Designing an antibody Fv against an Acidobacteriota DUF503 domain-containing protein

Target: MRSRVVTFSFRTDVSGERQDQILNEIAGWKQIEGASHLNRDAKLGLLQRLCYAYVSHDADTDDVVRRLNEFPEIETASEPPRRHL

Starting Fv: VH: DVQLQESGPSLVKPSQTLSLTCSVTGDEAEDDIWSWIRKFPGNRLEYMGYVLDGGSTNYNPSLKSRISITRDTSKNQYYLDLNSVTTEDTATYYCANLLDPYWGQGTLVTVSA VL: DIVLTQSPATLSVTPGNSVSLSCRASQSVYHNNHWYQQKSHESPRLLIKFAKFGGSGIPSRFSGSGSGTDFTLSINSVETEDFGMYFCQQFNLGPDTFGGGTKLEIK

Predicted complex (target, then binder):
């Protein structure tokens, strides 16, 4: 069974240090296995703010997205769109 | 389940462009990060870069002047172009999904005159 | 780039015994570490995510621990199917990097 993932982005005015504090906080949620930046290169701007979180198998992904969107520092959070292959 | 398969030439001459295709098949896929990773002789792995479904890219700085990763989401295909190759680019090339990390089977590319 | 040093380079073990594989980072990567298994002629398979969570379908005999700079993959009661290469990965800063691998082989 593969991991379920949510993506989210920080607002542009949120410092890297604050982003890391929030990532450490949400990594402690029972609903979350871990969370990290998608791109760790400081020179990439918008991609620097993009993050992902692995949702625990038994957790409700919609609840995780809702909790993430409660952070004022987070601009958007959502489950990735799906497409048929 | 989702499957990744690399395709392209197994032999490329120095100074040419190495071009590979990653085909994504199987069940539904999430909007994702499609990456290229290579394994050199001697088991050293190197992250090369990725492309998002929206077209944004990130490249390893060591390759930035030579690499291009692109996509055609209507075909569920992702592409690697590596310019100006040398024998040091001989490696097994993998495409991989970074968010639900699993890897294609790999394709060996040899760079030789 | 963050360097990951895996040790030992080769580990010979009799099936049924337990082993631990080491991965050391040149600077803290917090919990941003994955472990992969690669058997001969196969693609890498995710074993351990975020240092300690087993990947999908991974037997419970595989476990991970550590944070910061020191990470350990433990295999309790090695089975014959476990022989192959094991790689650690960091995704904390800069380009992702991998360790040089540990070859697990039959003693």
């Amino acid at each position: 069974m593969r991991s379920r993932v949510v993506t989210f982005s920080f607002r542009t005015d949120v410092s890297g240090e604050r982003q890391d504090q929030i990532l450490n906080e949400i990594a402690g949620w029972k609903q979350i296995e871990g969370a990290s930046h998608l791109n760790r290169d400081a020179k990439l701007g918008l991609l620097q703010r993009l993050c992902y979180a692995y949702v625990s198998h038994d957790a409700d992904t919609d609840d995780v997205v809702r909790r993430l969107n409660e952070f004022p520092e987070i601009e958007t959070a959502s489950e990735p769109p799906r497409r048929h292959l | 389940d989702v499957q990744l398969q690399e395709s392209g030439p197994s032999l490329v001459k120095p100074s040419q462009t190495l071009s590979l295709t990653c085909s994504v098949t199987g069940d539904e896929a999430e909007d994702d990060i499609w990456s290229w990773i290579r394994k050199f002789p001697g088991n050293r792995l190197e992250y090369m870069g990725y492309v998002l479904d929206g077209g944004s890219t990130n490249y390893n700085p060591s390759l930035k002047s030579r690499i291009s990763i692109t996509r055609d989401t209507s075909k569920n295909q992702y592409y690697l172009d590596l310019n100006s190759v040398t024998t040091e680019d001989t490696a097994t090339y993998y495409c991989a999904n970074l968010l639900d990390p699993y890897w294609g089977q790999g394709t060996l590319v040899t760079v030789s005159a | 780039d963050i360097v990951l040093t895996q040790s030992p380079a080769t580990l010979s073990v009799t099936p049924g015994n337990s082993v631990s594989l080491s991965c050391r980072a040149s600077q803290s990567v917090y919990h941003n570490n994955h472990w992969y298994q690669q058997k001969s002629h196969e693609s890498p398979r995710l074993l351990i995510k975020f240092a300690k969570f087993g990947g999908s379908g991974i037997p419970s005999r595989f476990s991970g621990s550590g944070s910061g700079t020191d990470f350990t993959l433990s295999i309790n009661s090695v089975e014959t199917e476990d022989f192959g290469m094991y790689f650690c990965q960091q995704f904390n800063l800069g380009p992702d990097t991998f360790g040089g691998g540990t070859k697990l082989e039959i003693k």

Binder residues are labelled HC (heavy chain) or LC (light chain), and unlabelled residues belong to the target. Numbering runs sequentially along each chain, without an antibody scheme. All structures and binding outcomes here were computed, not measured.

The site covered three regions of the target. HC CDR3 met the N-terminal residues, HC CDR1 ran along P81 to L85, and the LC loops faced E33 to R40 along with Y52 and Y54. Each candidate was built on the running best, initially the starting Fv, and compared with it.

I'd call the first candidate, HC Y50Q/LC F91W, a heavy loser for predicted binding. HC Q50 gained a hydrogen bond to R40, while LC W91 kept the phenylalanine's contacts with R40 but lost S36. Farther away, HC CDR1 lost backbone hydrogen bonds to P81 and R83, suggesting that the pair shifted the whole binder. Neither swap was kept.

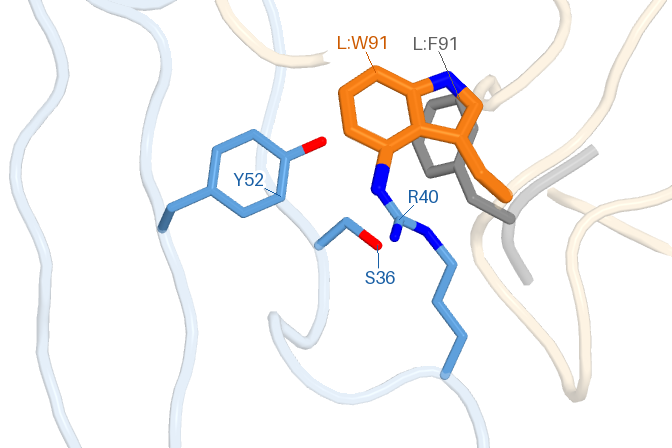
LC F91W beside S36, R40 and Y52, with the old side chain gray, the new one orange and target residues blue. In every panel, a dashed line is a polar contact in that particular model; the text follows the consensus of the predictions, so the two can differ.

Honestly, the HC D31F/LC F50L mutant looked like a step backward in the prediction. HC F31 kept the backbone bond to P81 and added contact with P80. However, the LC F50 ring had covered G34, A35, S36, Y52 and Y54, and leucine reached only G34 and Y54. A branched side chain may cover this strand surface less well than a flat ring, though the swap was not tested alone.

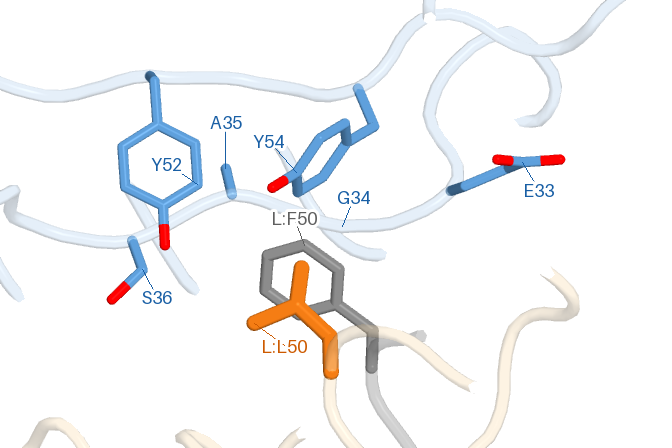
LC F50L with E33 to S36, Y52 and Y54.

The HC E28T/D53W variant was predicted to bind about equally, so the start remained the running best. HC T28 turned a glancing contact into a backbone bond with R83, and HC W53 reached L38 and L50 where aspartate had no steady partner. Lost hydrogen bonds from HC A29, HC D31 and HC Y78 may have cancelled those gains.

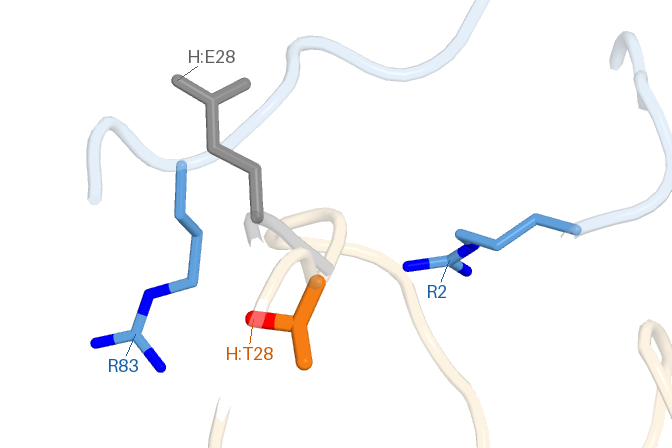
HC E28T near R2 and R83, with the old binder laid onto the new pose.

I'd call HC D100Y a big winner for predicted binding, and it became the running best. The aspartate had formed a salt bridge with R2. Tyrosine lay against both R2 and V5 and made backbone hydrogen bonds with S3, while HC E30 took over the salt bridge and HC Y102 also bonded to R2. Filling this space apparently outweighed the loss of several LC hydrogen bonds.

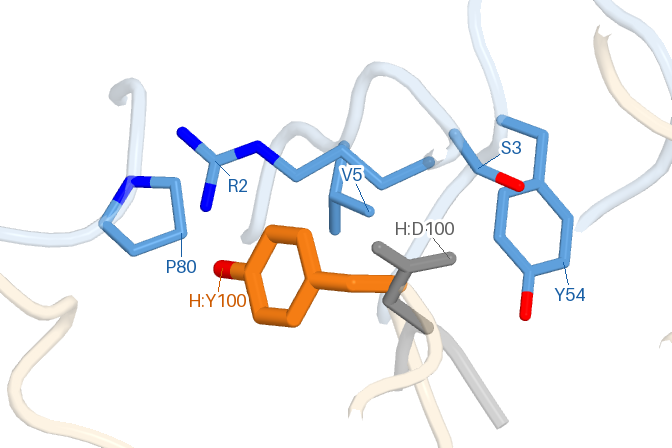
HC D100Y among R2, S3, V5, Y54 and P80.

The HC L52Y/LC L93T mutant looked like an improvement in the model, and both swaps were carried forward. HC L52 had only grazed L38 and L47, whereas tyrosine rested on L47 and L50, and HC Y50 joined it at L47. LC T93 gave up the leucine's contact with D41. Better burial of the target's leucines was a plausible cause, but the pair shared the credit.

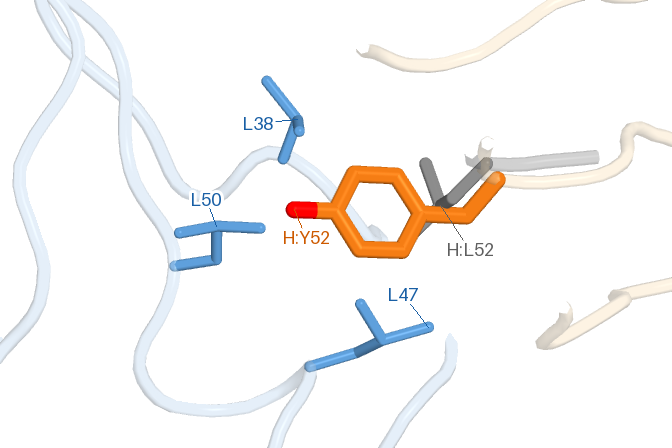
HC L52Y with L38, L47 and L50.

The LC N92Y/D96R variant was expected to bind about equally and was set aside. LC Y92 leaned on R40 and made a backbone hydrogen bond to it, where asparagine had hardly reached. LC R96 traded the salt bridge with R40 for a hydrogen bond to the L38 backbone. Gain and loss around R40 may have balanced.

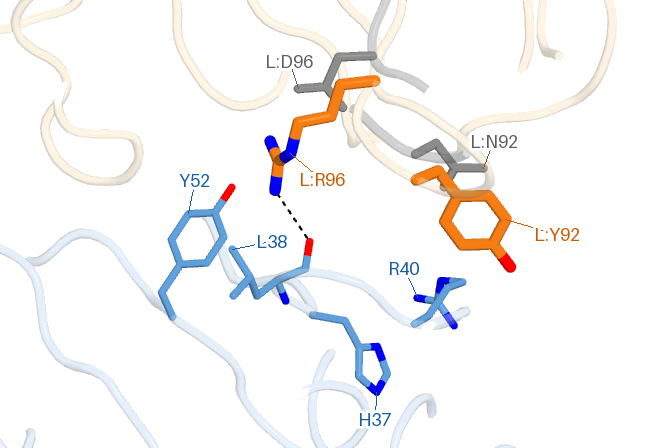
LC N92Y/D96R near H37, L38, R40 and Y52.

I'd call HC E30R/LC F50Q a loser for predicted binding, by a wide margin. HC E30 had paired with R2 and R82, whereas arginine paired with E79 and put a positive charge close to R82. LC Q50, like the earlier leucine, lost A35, S36 and Y52. Charge repulsion and the missing ring could each have contributed.

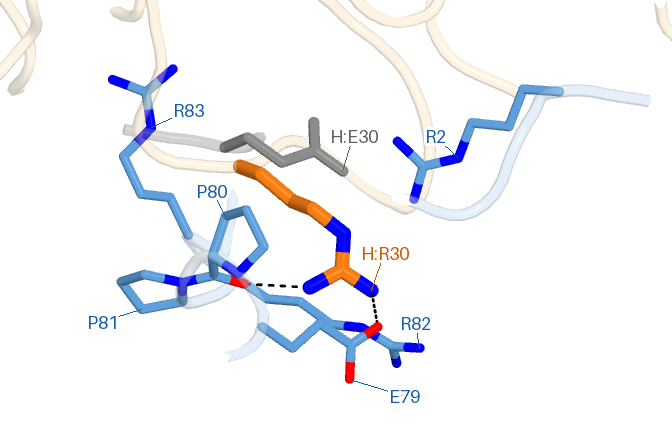
HC E30R with R2 and E79 to R83.

Honestly, the LC K49M mutant looked like a long step backward in predicted binding. Methionine still touched E33 and Y54, as lysine had, but could not form the salt bridge with E33. Since the two side chains are similar in size, this single swap pointed to the charge of this framework residue, although some HC contacts also slipped.

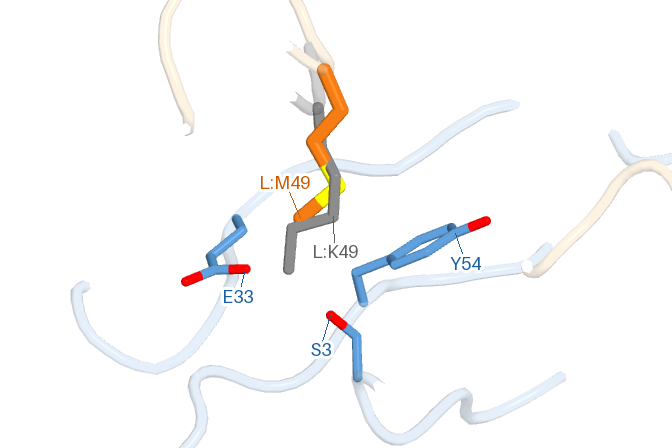
LC K49M beside S3, E33 and Y54.

The HC E30S/D31Y variant bound about equally in the model, leaving the running best unchanged. Serine gave up the salt bridges with R2 and R82. HC Y31 kept the backbone bond to P81 and exchanged a salt bridge with R83 for packing against P81. Aromatic rings often sit well on proline, which may have offset the lost charge pairs.

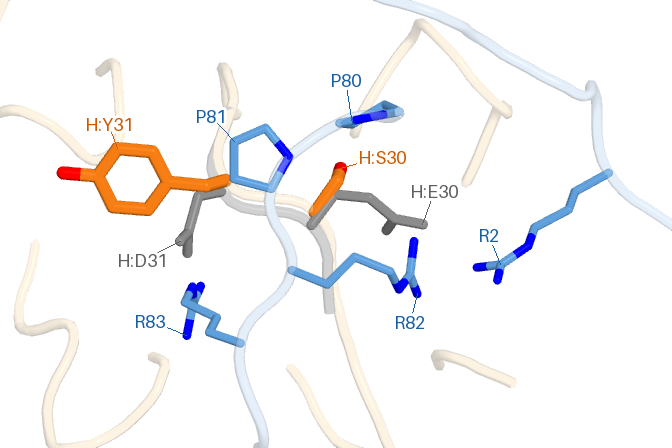
HC E30S/D31Y with R2 and P80 to R83.

I'd call LC F53V a heavy loser for computed binding. Valine touched E33 just as phenylalanine had, although LC K49 no longer rested against that glutamate. The ring may have helped seat this patch, but the contacts did not explain so large a drop.

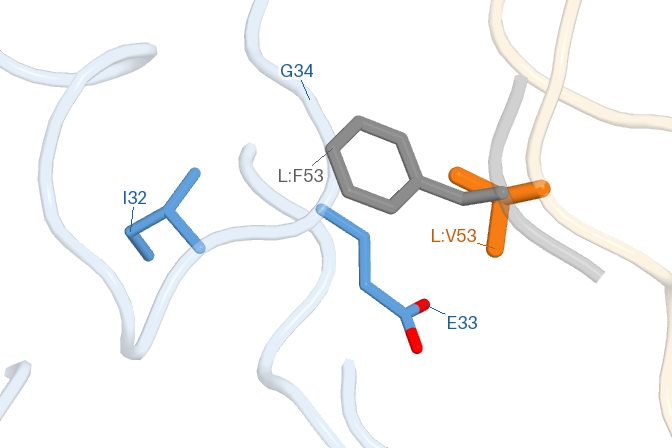
LC F53V next to I32, E33 and G34.

Honestly, the HC D31Y/LC N92Y mutant looked like an improvement in the prediction, and it became the running best. HC Y31 again traded the R83 salt bridge for contact with P81. LC Y92 took over the packing and backbone bond that LC F91 had made with R40, and LC T93 gained a hydrogen bond to D41. Both swaps had appeared in neutral pairs, so their earlier partners may have masked a benefit, or the two may have helped only together.

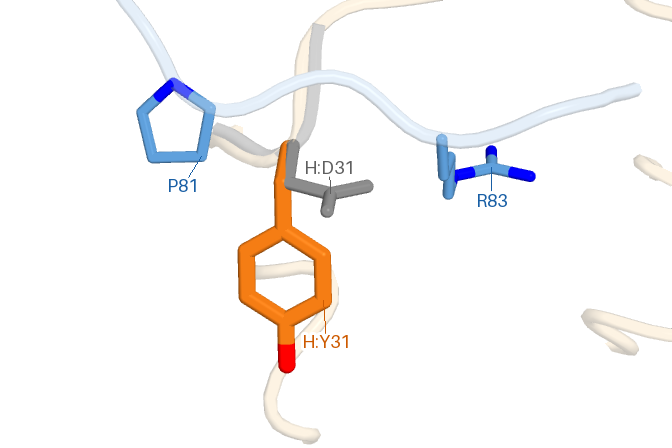
HC D31Y with P81 and R83.

The HC Y100V variant was predicted to bind worse. Tyrosine had spanned R2, V5 and P80 and bonded to S3, but valine retained only R2. Together with the original aspartate, this suggested that the position needed a large ring and that simply removing the charge was not enough.

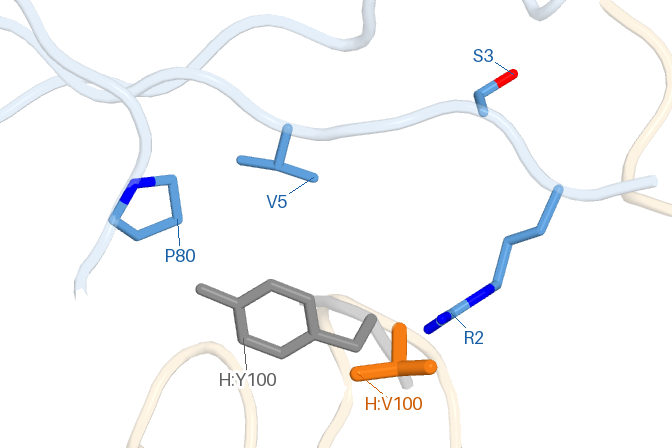
HC Y100V among R2, S3, V5 and P80.

I'd call HC D53Y/LC Y92T a loser for modelled binding. HC D53 had by then formed a salt bridge with R83, which tyrosine replaced with a hydrogen bond and packing. LC T92 scarcely reached R40, losing the hold that tyrosine had there. A looser grip on either arginine could have been responsible.

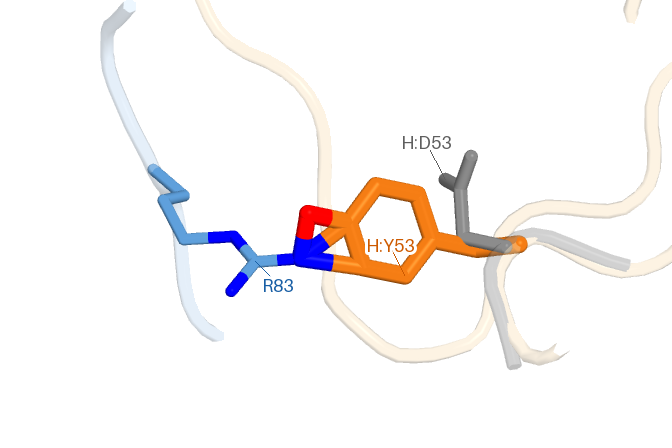
HC D53Y beside R83.

The HC A29Q mutant looked like a step backward in the model. Alanine had tucked against L85 while its backbone bonded to R83. Glutamine lost both and touched R82 instead, and the bond from HC D27 to L85 disappeared too. The longer side chain probably disturbed the close pairing of the two backbones.

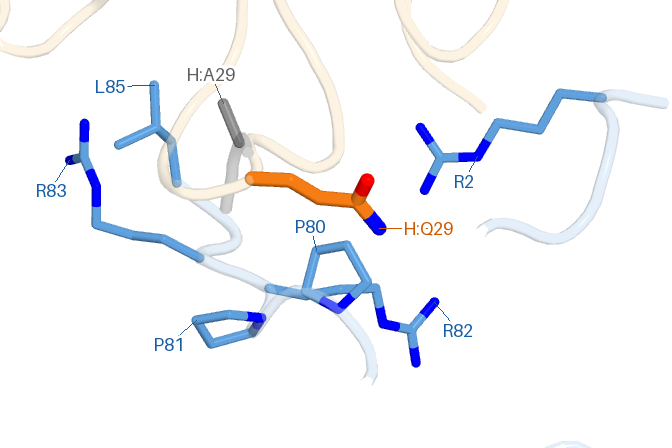
HC A29Q with R2, P80 to R83 and L85.

The HC D53E/L98N variant was expected to bind worse. Glutamate preserved the salt bridge with R83, and HC N98 met L38 where leucine had only brushed Y54. Neither change looked harmful locally, but HC Y100 lost its bonds to S3 and HC E28 its bond to R82, so the cost may have been indirect.

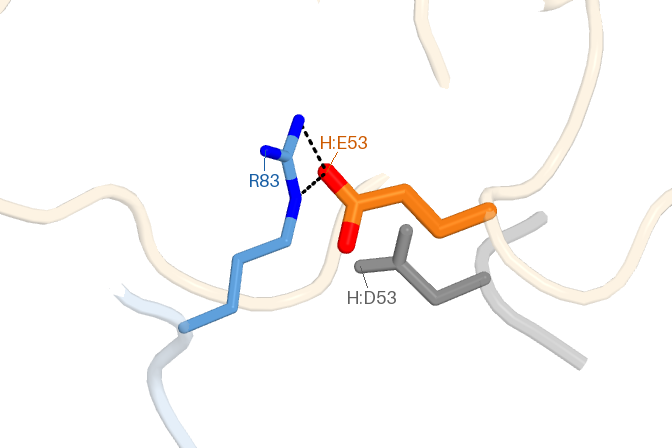
HC D53E beside R83.

The best design overall carried HC D31Y/L52Y/D100Y and LC N92Y/L93T. It was predicted to bind far better than the start, with a confidently modelled interface.

Final Fv: VH: DVQLQESGPSLVKPSQTLSLTCSVTGDEAEYDIWSWIRKFPGNRLEYMGYVYDGGSTNYNPSLKSRISITRDTSKNQYYLDLNSVTTEDTATYYCANLLYPYWGQGTLVTVSA VL: DIVLTQSPATLSVTPGNSVSLSCRASQSVYHNNHWYQQKSHESPRLLIKFAKFGGSGIPSRFSGSGSGTDFTLSINSVETEDFGMYFCQQFYTGPDTFGGGTKLEIK

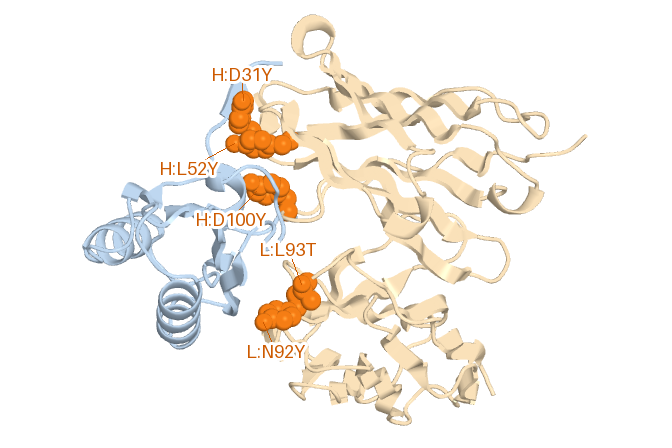
The final complex, with the target pale blue, the binder pale orange and the side chains changed from the start as orange spheres.

For this target, the predictions favored aromatic rings over its nonpolar patches. Single swaps supported tyrosine at HC 100, against R2, V5 and P80, and phenylalanine at LC 53, beside E33. Paired swaps gave less direct support for LC F50 across G34 to S36, HC Y52 on L47, HC Y31 on P81 and LC Y92 on R40.

They also favored a positive side chain at LC 49 to pair with E33, and a small one at HC 29 so that HC CDR1 could bond along the backbone of the target's tail. The changes to avoid were neutralizing LC 49, enlarging HC 29, replacing those rings with smaller side chains and, less certainly, putting a positive charge at HC 30 near R82.